An arginine projecting from a loop marked this site on the target, rat extracellular superoxide dismutase [Cu-Zn]. The first and third helices of a 77-residue minibinder met around it, while the fourth lay against a helical part of the target. All structures here were modeled, and every verdict on binding is a prediction from the modeled interface, not a measurement.

Target sequence: SVTWTMSDTGESGVDLADRLDLVEKIGDTHSKDLEIWMELGKQREADAREMHAVCRVQPSAMLPPDQPQITGLVLFRQLGPSSRLEASFNLEGFPAEQNTSNHAIHVHEFGDLSQGCESTGPHYNPLGVPHPQHPGDFGNFVVRDGRLWKHRMGLATSLAGPHSILGRAVVVHAGEDDLGKGGNQASVQNGNAGRRLACCVVGTSNSEAWESQTKERKKRRRESECKTT

Starting binder: SSNMTPAEKDAALERLFAKANDAETTADAAAYIRAILRVSGADPDIIIELIEWVMDMGFSEKDRRELLRAVYEEATQ

Backbone model:
Amino acid sequence: SVTWTMSDTGESGVDLADRLDLVEKIGDTHSKDLEIWMELGKQREADAREMHAVCRVQPSAMLPPDQPQITGLVLFRQLGPSSRLEASFNLEGFPAEQNTSNHAIHVHEFGDLSQGCESTGPHYNPLGVPHPQHPGDFGNFVVRDGRLWKHRMGLATSLAGPHSILGRAVVVHAGEDDLGKGGNQASVQNGNAGRRLACCVVGTSNSEAWESQTKERKKRRRESECKTT
Amino acid sequence: SSNMTPAEKDAALERLFAKANDAETTADAAAYIRAILRVSGADPDIIIELIEWVMDMGFSEKDRRELLRAVYEEATQ
Repeated sequence: SVTWTMSDTGESGVDLADRLDLVEKIGDTHSKDLEIWMELGKQREADAREMHAVCRVQPSAMLPPDQPQITGLVLFRQLGPSSRLEASFNLEGFPAEQNTSNHAIHVHEFGDLSQGCESTGPHYNPLGVPHPQHPGDFGNFVVRDGRLWKHRMGLATSLAGPHSILGRAVVVHAGEDDLGKGGNQASVQNGNAGRRLACCVVGTSNSEAWESQTKERKKRRRESECKTT
Repeated sequence: SSNMTPAEKDAALERLFAKANDAETTADAAAYIRAILRVSGADPDIIIELIEWVMDMGFSEKDRRELLRAVYEEATQ
């Protein structure tokens, strides 16, 4: 085994020593298993089965020009066909009269933008279940100063298989989703989320946009942790 | 042990993932990671997803090690 000491000063040596210390601390067999899992995780990122998707949000073509003009990107990553989904929401152009507001975002059945967001149909519900249990019922998002930047993980939504959201539409709503608790039939169908302000069709993509957002997320985390000085 | 339907399990996992992602402290994130793995029966796909998340979120090296330890300890129980 390799011995690590506190007197080591190299940046690369500290990283290696920390990995080796972790291996020794957990125990030989378990530590080797963890290293194997970390290596397999890195190889899964390079795996051809990994999928990425993009949805370039634009204001509904049917929206009057005095309404919010929401734009931006929704990005998706799925590590394998049975993996849960990650999503990154990076949108702007929301109303900013209040410091914060809440807006629902859902997947709708059709990627048909021929009538703006109105032609996208109802919530995508391949499982025949009530709202808010639809695969793309992403729920409510807090918008701050007219902007939304949010990462989600562990979503049951999929880019693969018979219930894939590829080719469906992501729709940003004017109001909040009441999460099926509004006491009427519309509540269990669509959450009473109001007007469809902006939407996009979910298409396949390479990993570049996701990687760029990951770098930005890491940067903002470091800056946030340093602001108190 | 849980008698949750598959849909109820999925909803619980989505909530736990959101809590882990939004946790204010590493200790809270680790606790949510452990809960995710207990609810999911240490599903290998979820283990890999959590490892990837820990590596991608910009945690300090100290925090990454703490979170990966939580994944490893629950995965091997």

## Candidate 1: position 48

The binder received arginine in place of Ile48, a third-helix residue that had rested on the target's Arg44. It ranked higher than the start and was carried forward. The arginine formed a salt bridge with target Asp47 and hydrogen-bonded to the Leu79 backbone, so length and positive charge probably helped.

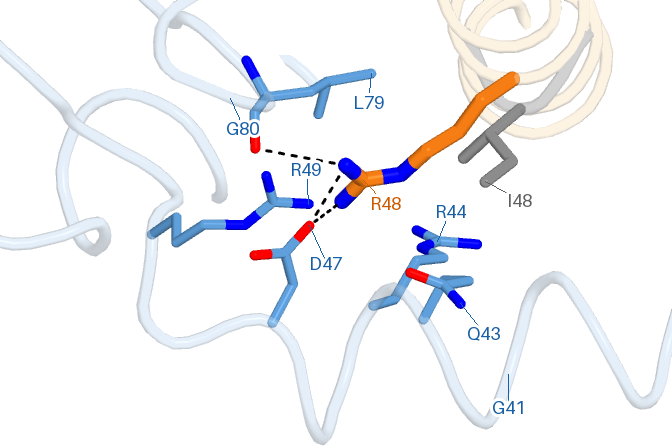
Arginine (orange) in place of Ile48 (gray), with target residues in blue, including Arg44, Asp47 and Leu79. In every panel, a dashed line is a polar contact in that particular model; the text counts only contacts that most of the models share.

## Candidate 2: position 45

Asparagine went in place of Asp45, which hydrogen-bonded from the third helix to target Ser82. The candidate ranked about level and was not kept. The pose shifted and the asparagine only grazed that serine, suggesting the bond was dispensable.

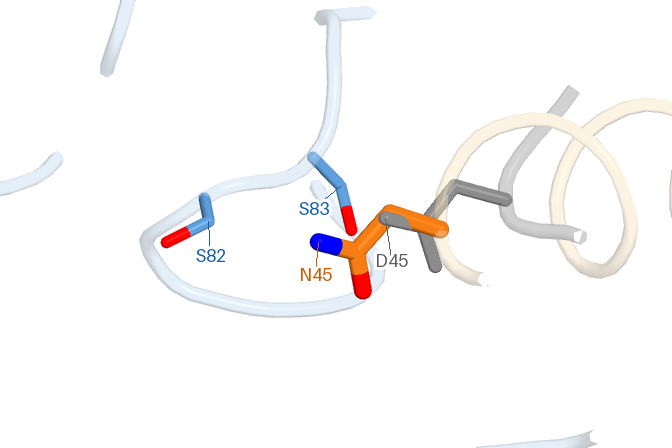
Asparagine in place of Asp45, beside target Ser82 and Ser83.

## Candidate 3: position 64

The fourth helix took tryptophan in place of Arg64, which had no lasting target contact. This scored below the best design so far. The ring lay against target Met38 and Lys42, but the binder shifted and lost packing on target Leu79 and Thr214, perhaps a poor trade.

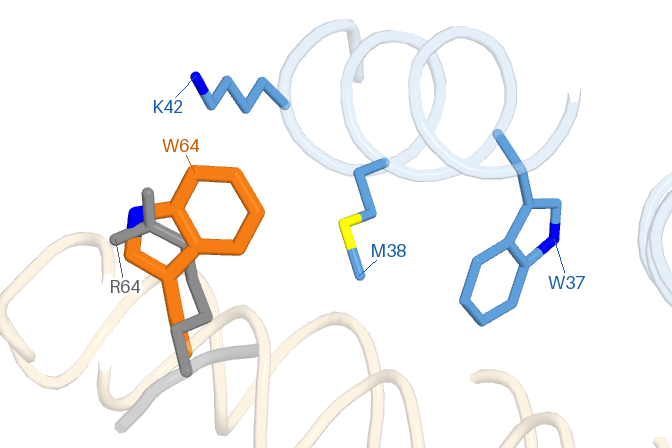
Tryptophan in place of Arg64, near target Trp37, Met38 and Lys42.

## Candidate 4: position 53

Next came isoleucine in place of Trp53, a third-helix contact with target Met153. Predicted binding was weaker. Isoleucine kept that contact and added target Trp4 and Glu86, but the pose moved. The larger ring may have seated the helix better.

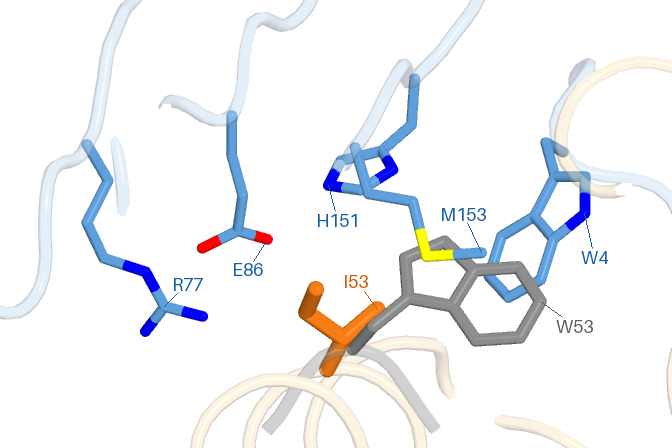
Isoleucine in place of Trp53, with the old binder laid onto the new pose, near target Trp4, Glu86 and Met153.

## Candidate 5: position 14

In the first helix, asparagine stood in place of Glu14, which had hydrogen-bonded to the backbone of target Ala156. It ranked higher and was retained. The shorter, neutral side chain bonded to target Arg84, and in the shifted pose binder Asn21 exchanged target His151 for Lys150, Arg152 and the Met153 backbone. Either change could have helped.

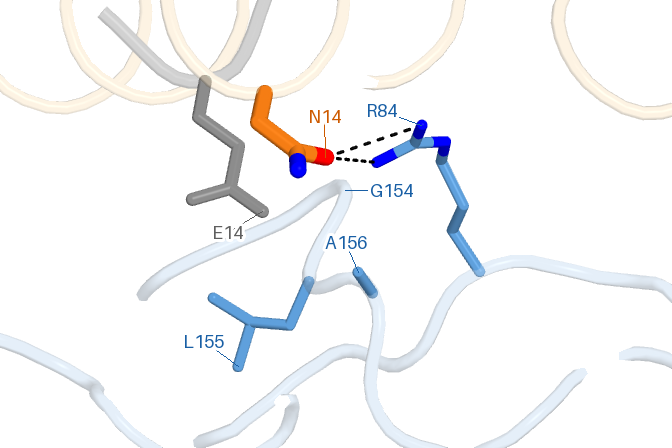
Asparagine in place of Glu14, near target Arg84 and Ala156.

## Candidate 6: position 71

Phenylalanine was tried in place of Val71, which brushed target Trp37 from the fourth helix. The candidate ranked lower. The ring reached target Leu20 and Met38, but its bulk may have displaced the binder, whose Ile51 left the target's Trp37.

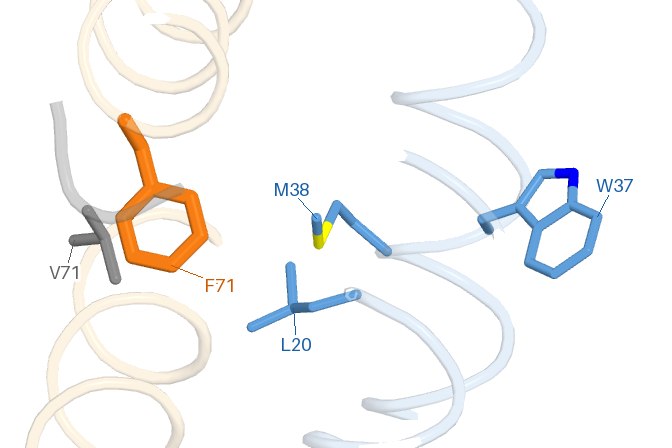
Phenylalanine in place of Val71, among target Leu20, Trp37 and Met38.

## Candidate 7: positions 55 and 59

Glutamine went in place of both third-helix Met55, which lay on target Gly41 and Lys42, and loop residue Phe59, which lay on target Arg221. The pair scored far below the best design so far. Binder Gln55 made only a backbone hydrogen bond to that arginine, and Gln59 found no stable partner. Lost hydrophobic packing was a plausible cause, though neither substitution was tested alone.

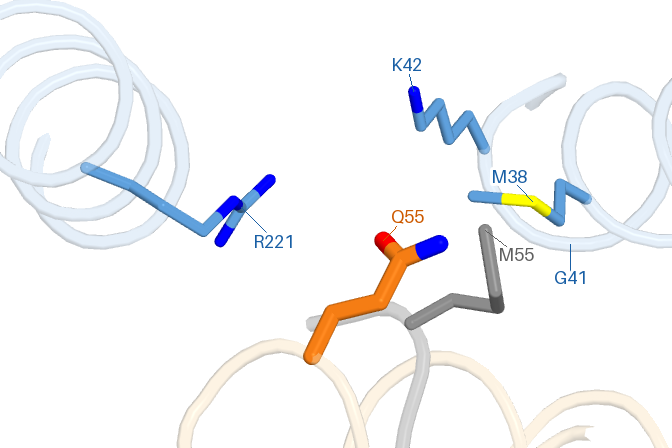
Glutamine in place of Met55, with target Gly41, Lys42 and Arg221.

## Candidate 8: position 61

This candidate had methionine in place of Glu61, a fourth-helix residue skimming target Met38 and Lys42. The ranking hardly moved, and the glutamate stayed. Methionine settled against target Met38, a contact that apparently added little.

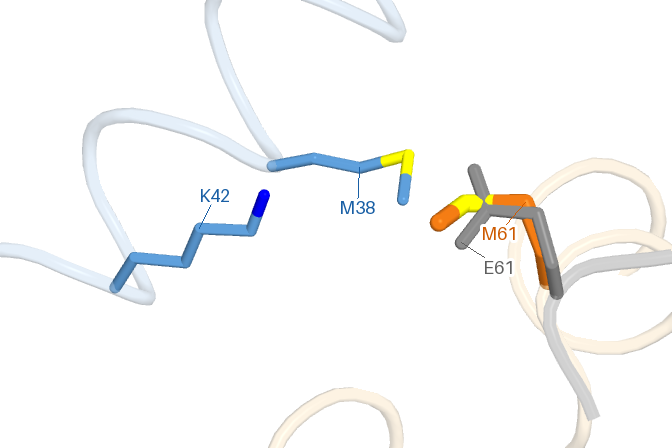
Methionine in place of Glu61, beside target Met38 and Lys42.

## Candidate 9: position 56

The third helix took lysine in place of Asp56, which paired with target Arg77, touched Thr214 and sat near Glu86. The result was predicted to bind far more weakly. Lysine gained a salt bridge to target Glu86 but faced the like charge of Arg77. That repulsion probably unsettled the pose, which also cost binder Arg48 its contacts.

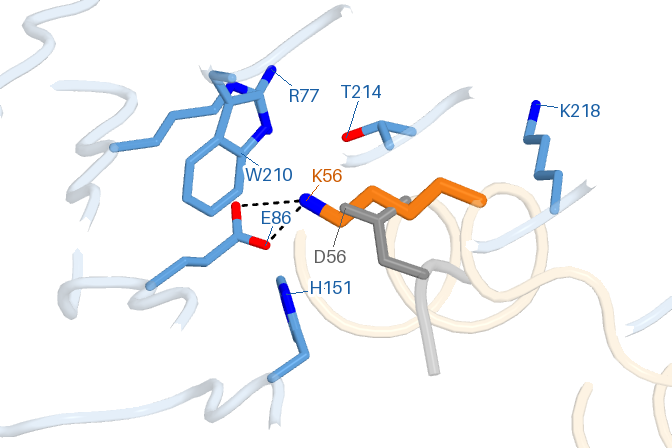
Lysine in place of Asp56, near target Arg77, Glu86 and Thr214.

## Candidate 10: position 48

Lysine was put in place of Arg48, which by then bridged to target Asp47 and Glu50 and leaned on Leu79. The two designs ranked about equally, so arginine remained. Lysine preserved the bridge to target Asp47 and reached Asp15, Leu16 and Arg19, suggesting that either long, basic side chain could serve.

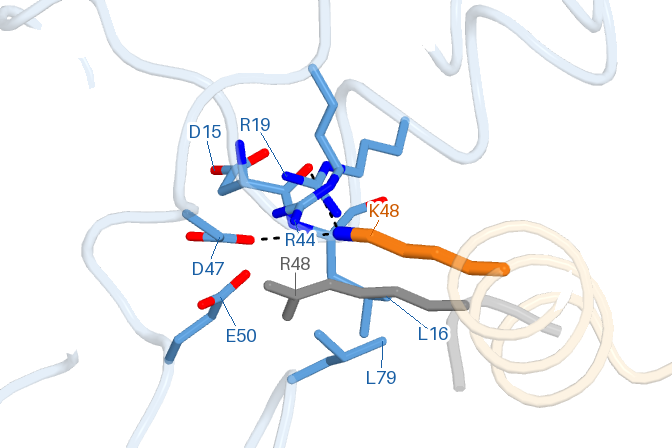
Lysine in place of Arg48, with target Asp15, Arg19, Asp47 and Glu50.

## Candidate 11: position 69

Serine in place of Arg69 altered a fourth-helix contact with target Leu34. Predicted binding was much the same, and the substitution was dropped. Serine only just reached target Lys32 in a shifted pose, so the original packing seemed optional.

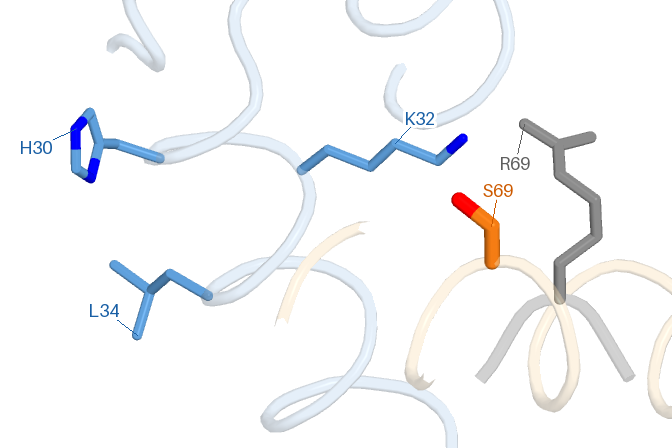
Serine in place of Arg69, near target Lys32 and Leu34.

## Candidate 12: positions 14 and 22

The first helix received tyrosine in place of Asn14, which bonded to target Arg84, and glutamate in place of Asp22, which paired with target Lys150. Together they ranked lower. Glutamate kept its bridge and added target Arg152, while tyrosine bonded to the backbone of target Asp137 instead. Losing the asparagine's bond may have mattered, but the effects could not be separated.

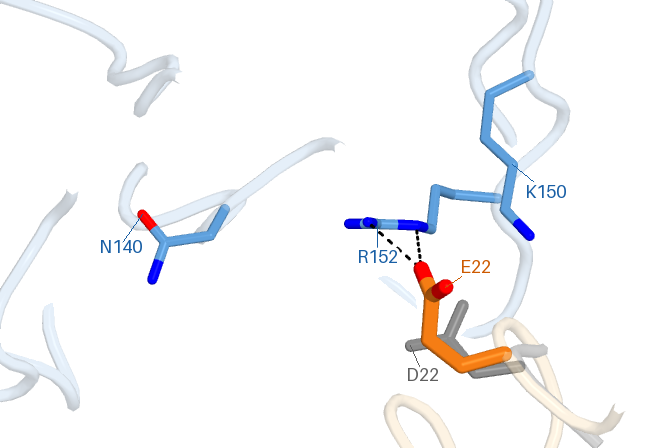
Glutamate in place of Asp22, beside target Lys150 and Arg152.

## Candidate 13: positions 45 and 52

Asparagine in place of Asp45, the partner of target Ser82, came with valine in place of third-helix Glu52, which touched target Leu79 and paired with Arg44. This scored slightly above the best design so far, and both were kept. Asparagine made only faint contact, while valine packed against target Arg44 and Leu79 without the salt bridge. Since the asparagine alone had been neutral in an earlier design, valine was the likelier contributor.

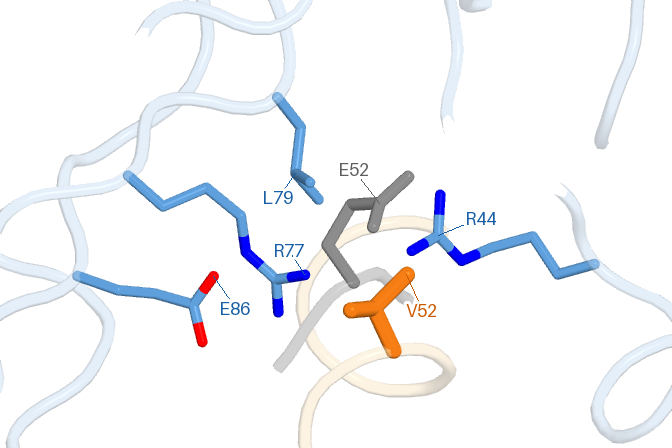
Valine in place of Glu52, near target Arg44 and Leu79.

## Candidate 14: positions 10 and 17

The first helix carried tryptophan in place of Asp10, which grazed target Arg84, and alanine in place of Phe17, which covered target Arg84, Met153 and Gly154. The candidate ranked far lower. Tryptophan engaged target Arg84 and Ala156, but alanine reached only Met153, and binder Asn21 lost its hydrogen bonds. Removing the phenyl ring plausibly left a gap, though the tryptophan may have shared the blame.

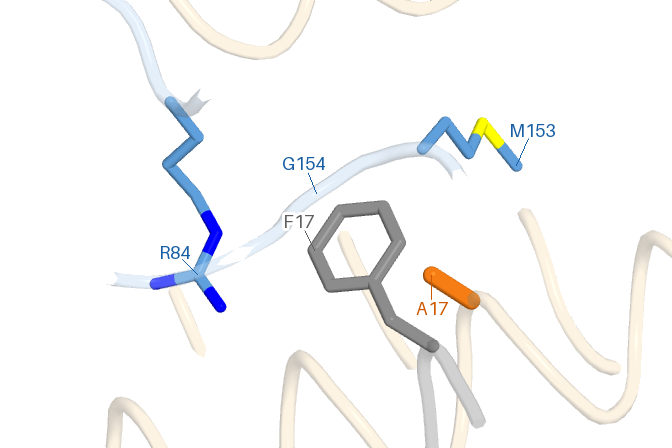
Alanine in place of Phe17, with target Arg84, Met153 and Gly154.

## Candidate 15: position 55

Aspartate was tried in place of Met55, which rested on target Gly41 and Lys42. It scored about level and was set aside. The pose shifted, and the new residue made a backbone hydrogen bond to target Lys218. This tolerance hinted that candidate 7 had suffered more from replacing binder Phe59.

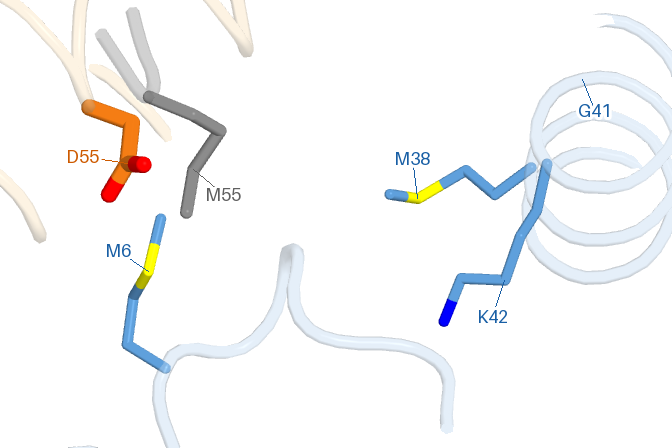
Aspartate in place of Met55, near target Gly41 and Lys42.

## Candidate 16: position 52

Phenylalanine went in place of Val52, which sat against target Arg44 and Leu79. With little change in rank, valine was retained. The ring met the same partners in a shifted pose, so extra size apparently offered nothing.

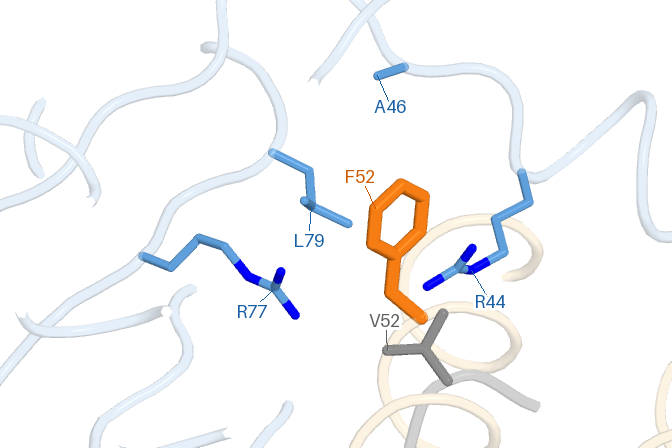
Phenylalanine in place of Val52, beside target Arg44 and Leu79.

## Candidate 17: positions 56 and 57

The third helix took glutamate in place of both Asp56, which contacted target Arg77 and Thr214, and Met57, which contacted target His151, Arg217 and Arg221. Predicted binding held roughly steady, and neither was adopted. Binder Glu56 bridged to target Arg77 and Arg44, and binder Glu57 to target Arg217. Keeping an acid at position 56 may have been enough.

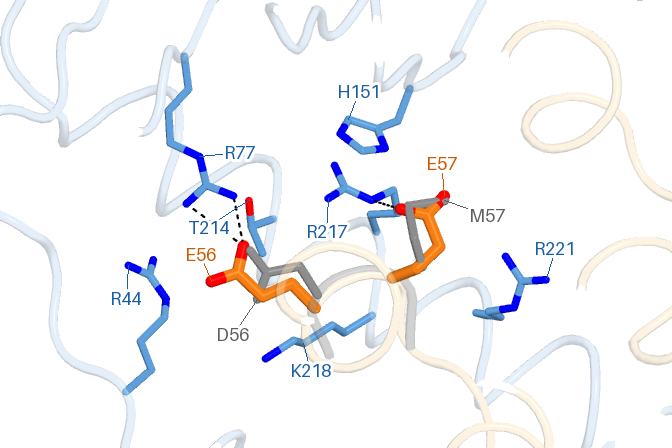
Glutamates in place of Asp56 and Met57, with target Arg44, Arg77, His151 and Arg217.

## Candidate 18: position 58

Arginine stood in place of Gly58, a loop residue in light contact with target Lys218 and Arg221. It ranked about the same and was not kept. It lay along target Arg217 and Arg221, a gain possibly offset by the like charge of target Arg220 and the lost packing of binder Phe59.

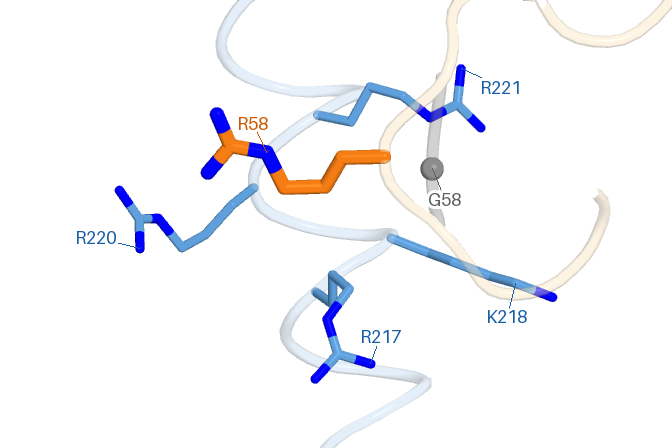
Arginine in place of Gly58, near target Arg217, Arg220 and Arg221.

## The resulting design

Candidate 13 was the best overall and ranked far higher than the start. It carried asparagine in place of Glu14 and of Asp45, arginine in place of Ile48, and valine in place of Glu52.

Final binder: SSNMTPAEKDAALNRLFAKANDAETTADAAAYIRAILRVSGADPNIIRELIVWVMDMGFSEKDRRELLRAVYEEATQ

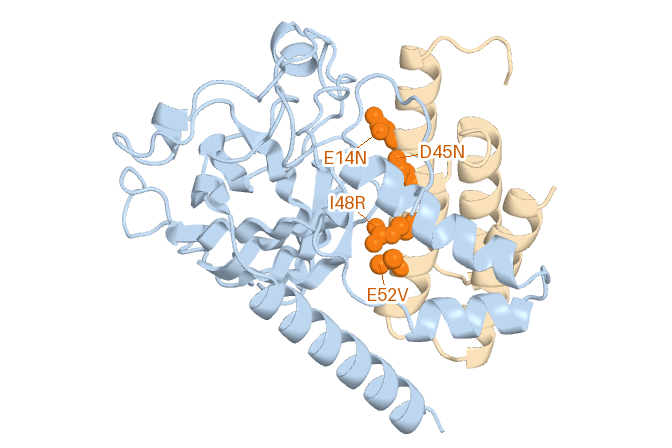
The final complex, with the target pale blue, the binder pale orange and the side chains that differ from the start as orange spheres.

The confidently modeled interface ran along three binder helices. On the first, the predictions favored a small amide at position 14 for target Arg84, an aromatic ring at 17 over target Met153, and an acid at 22 for target Lys150. On the third, they favored a long, basic residue at 48, although its salt bridge was absent from the final model, along with tryptophan at 53, an acid at 56 facing target Arg77 and, tentatively, a nonpolar residue at 52 against target Leu79. The fourth helix covered target Leu34, Trp37 and Met38 and gained nothing from the substitutions tried.

The predictions disfavored a positive charge at binder position 56 and bulky aromatics at 64 or 71. They also argued against removing the rings of binder Phe17 and Phe59, though that evidence came only from paired substitutions.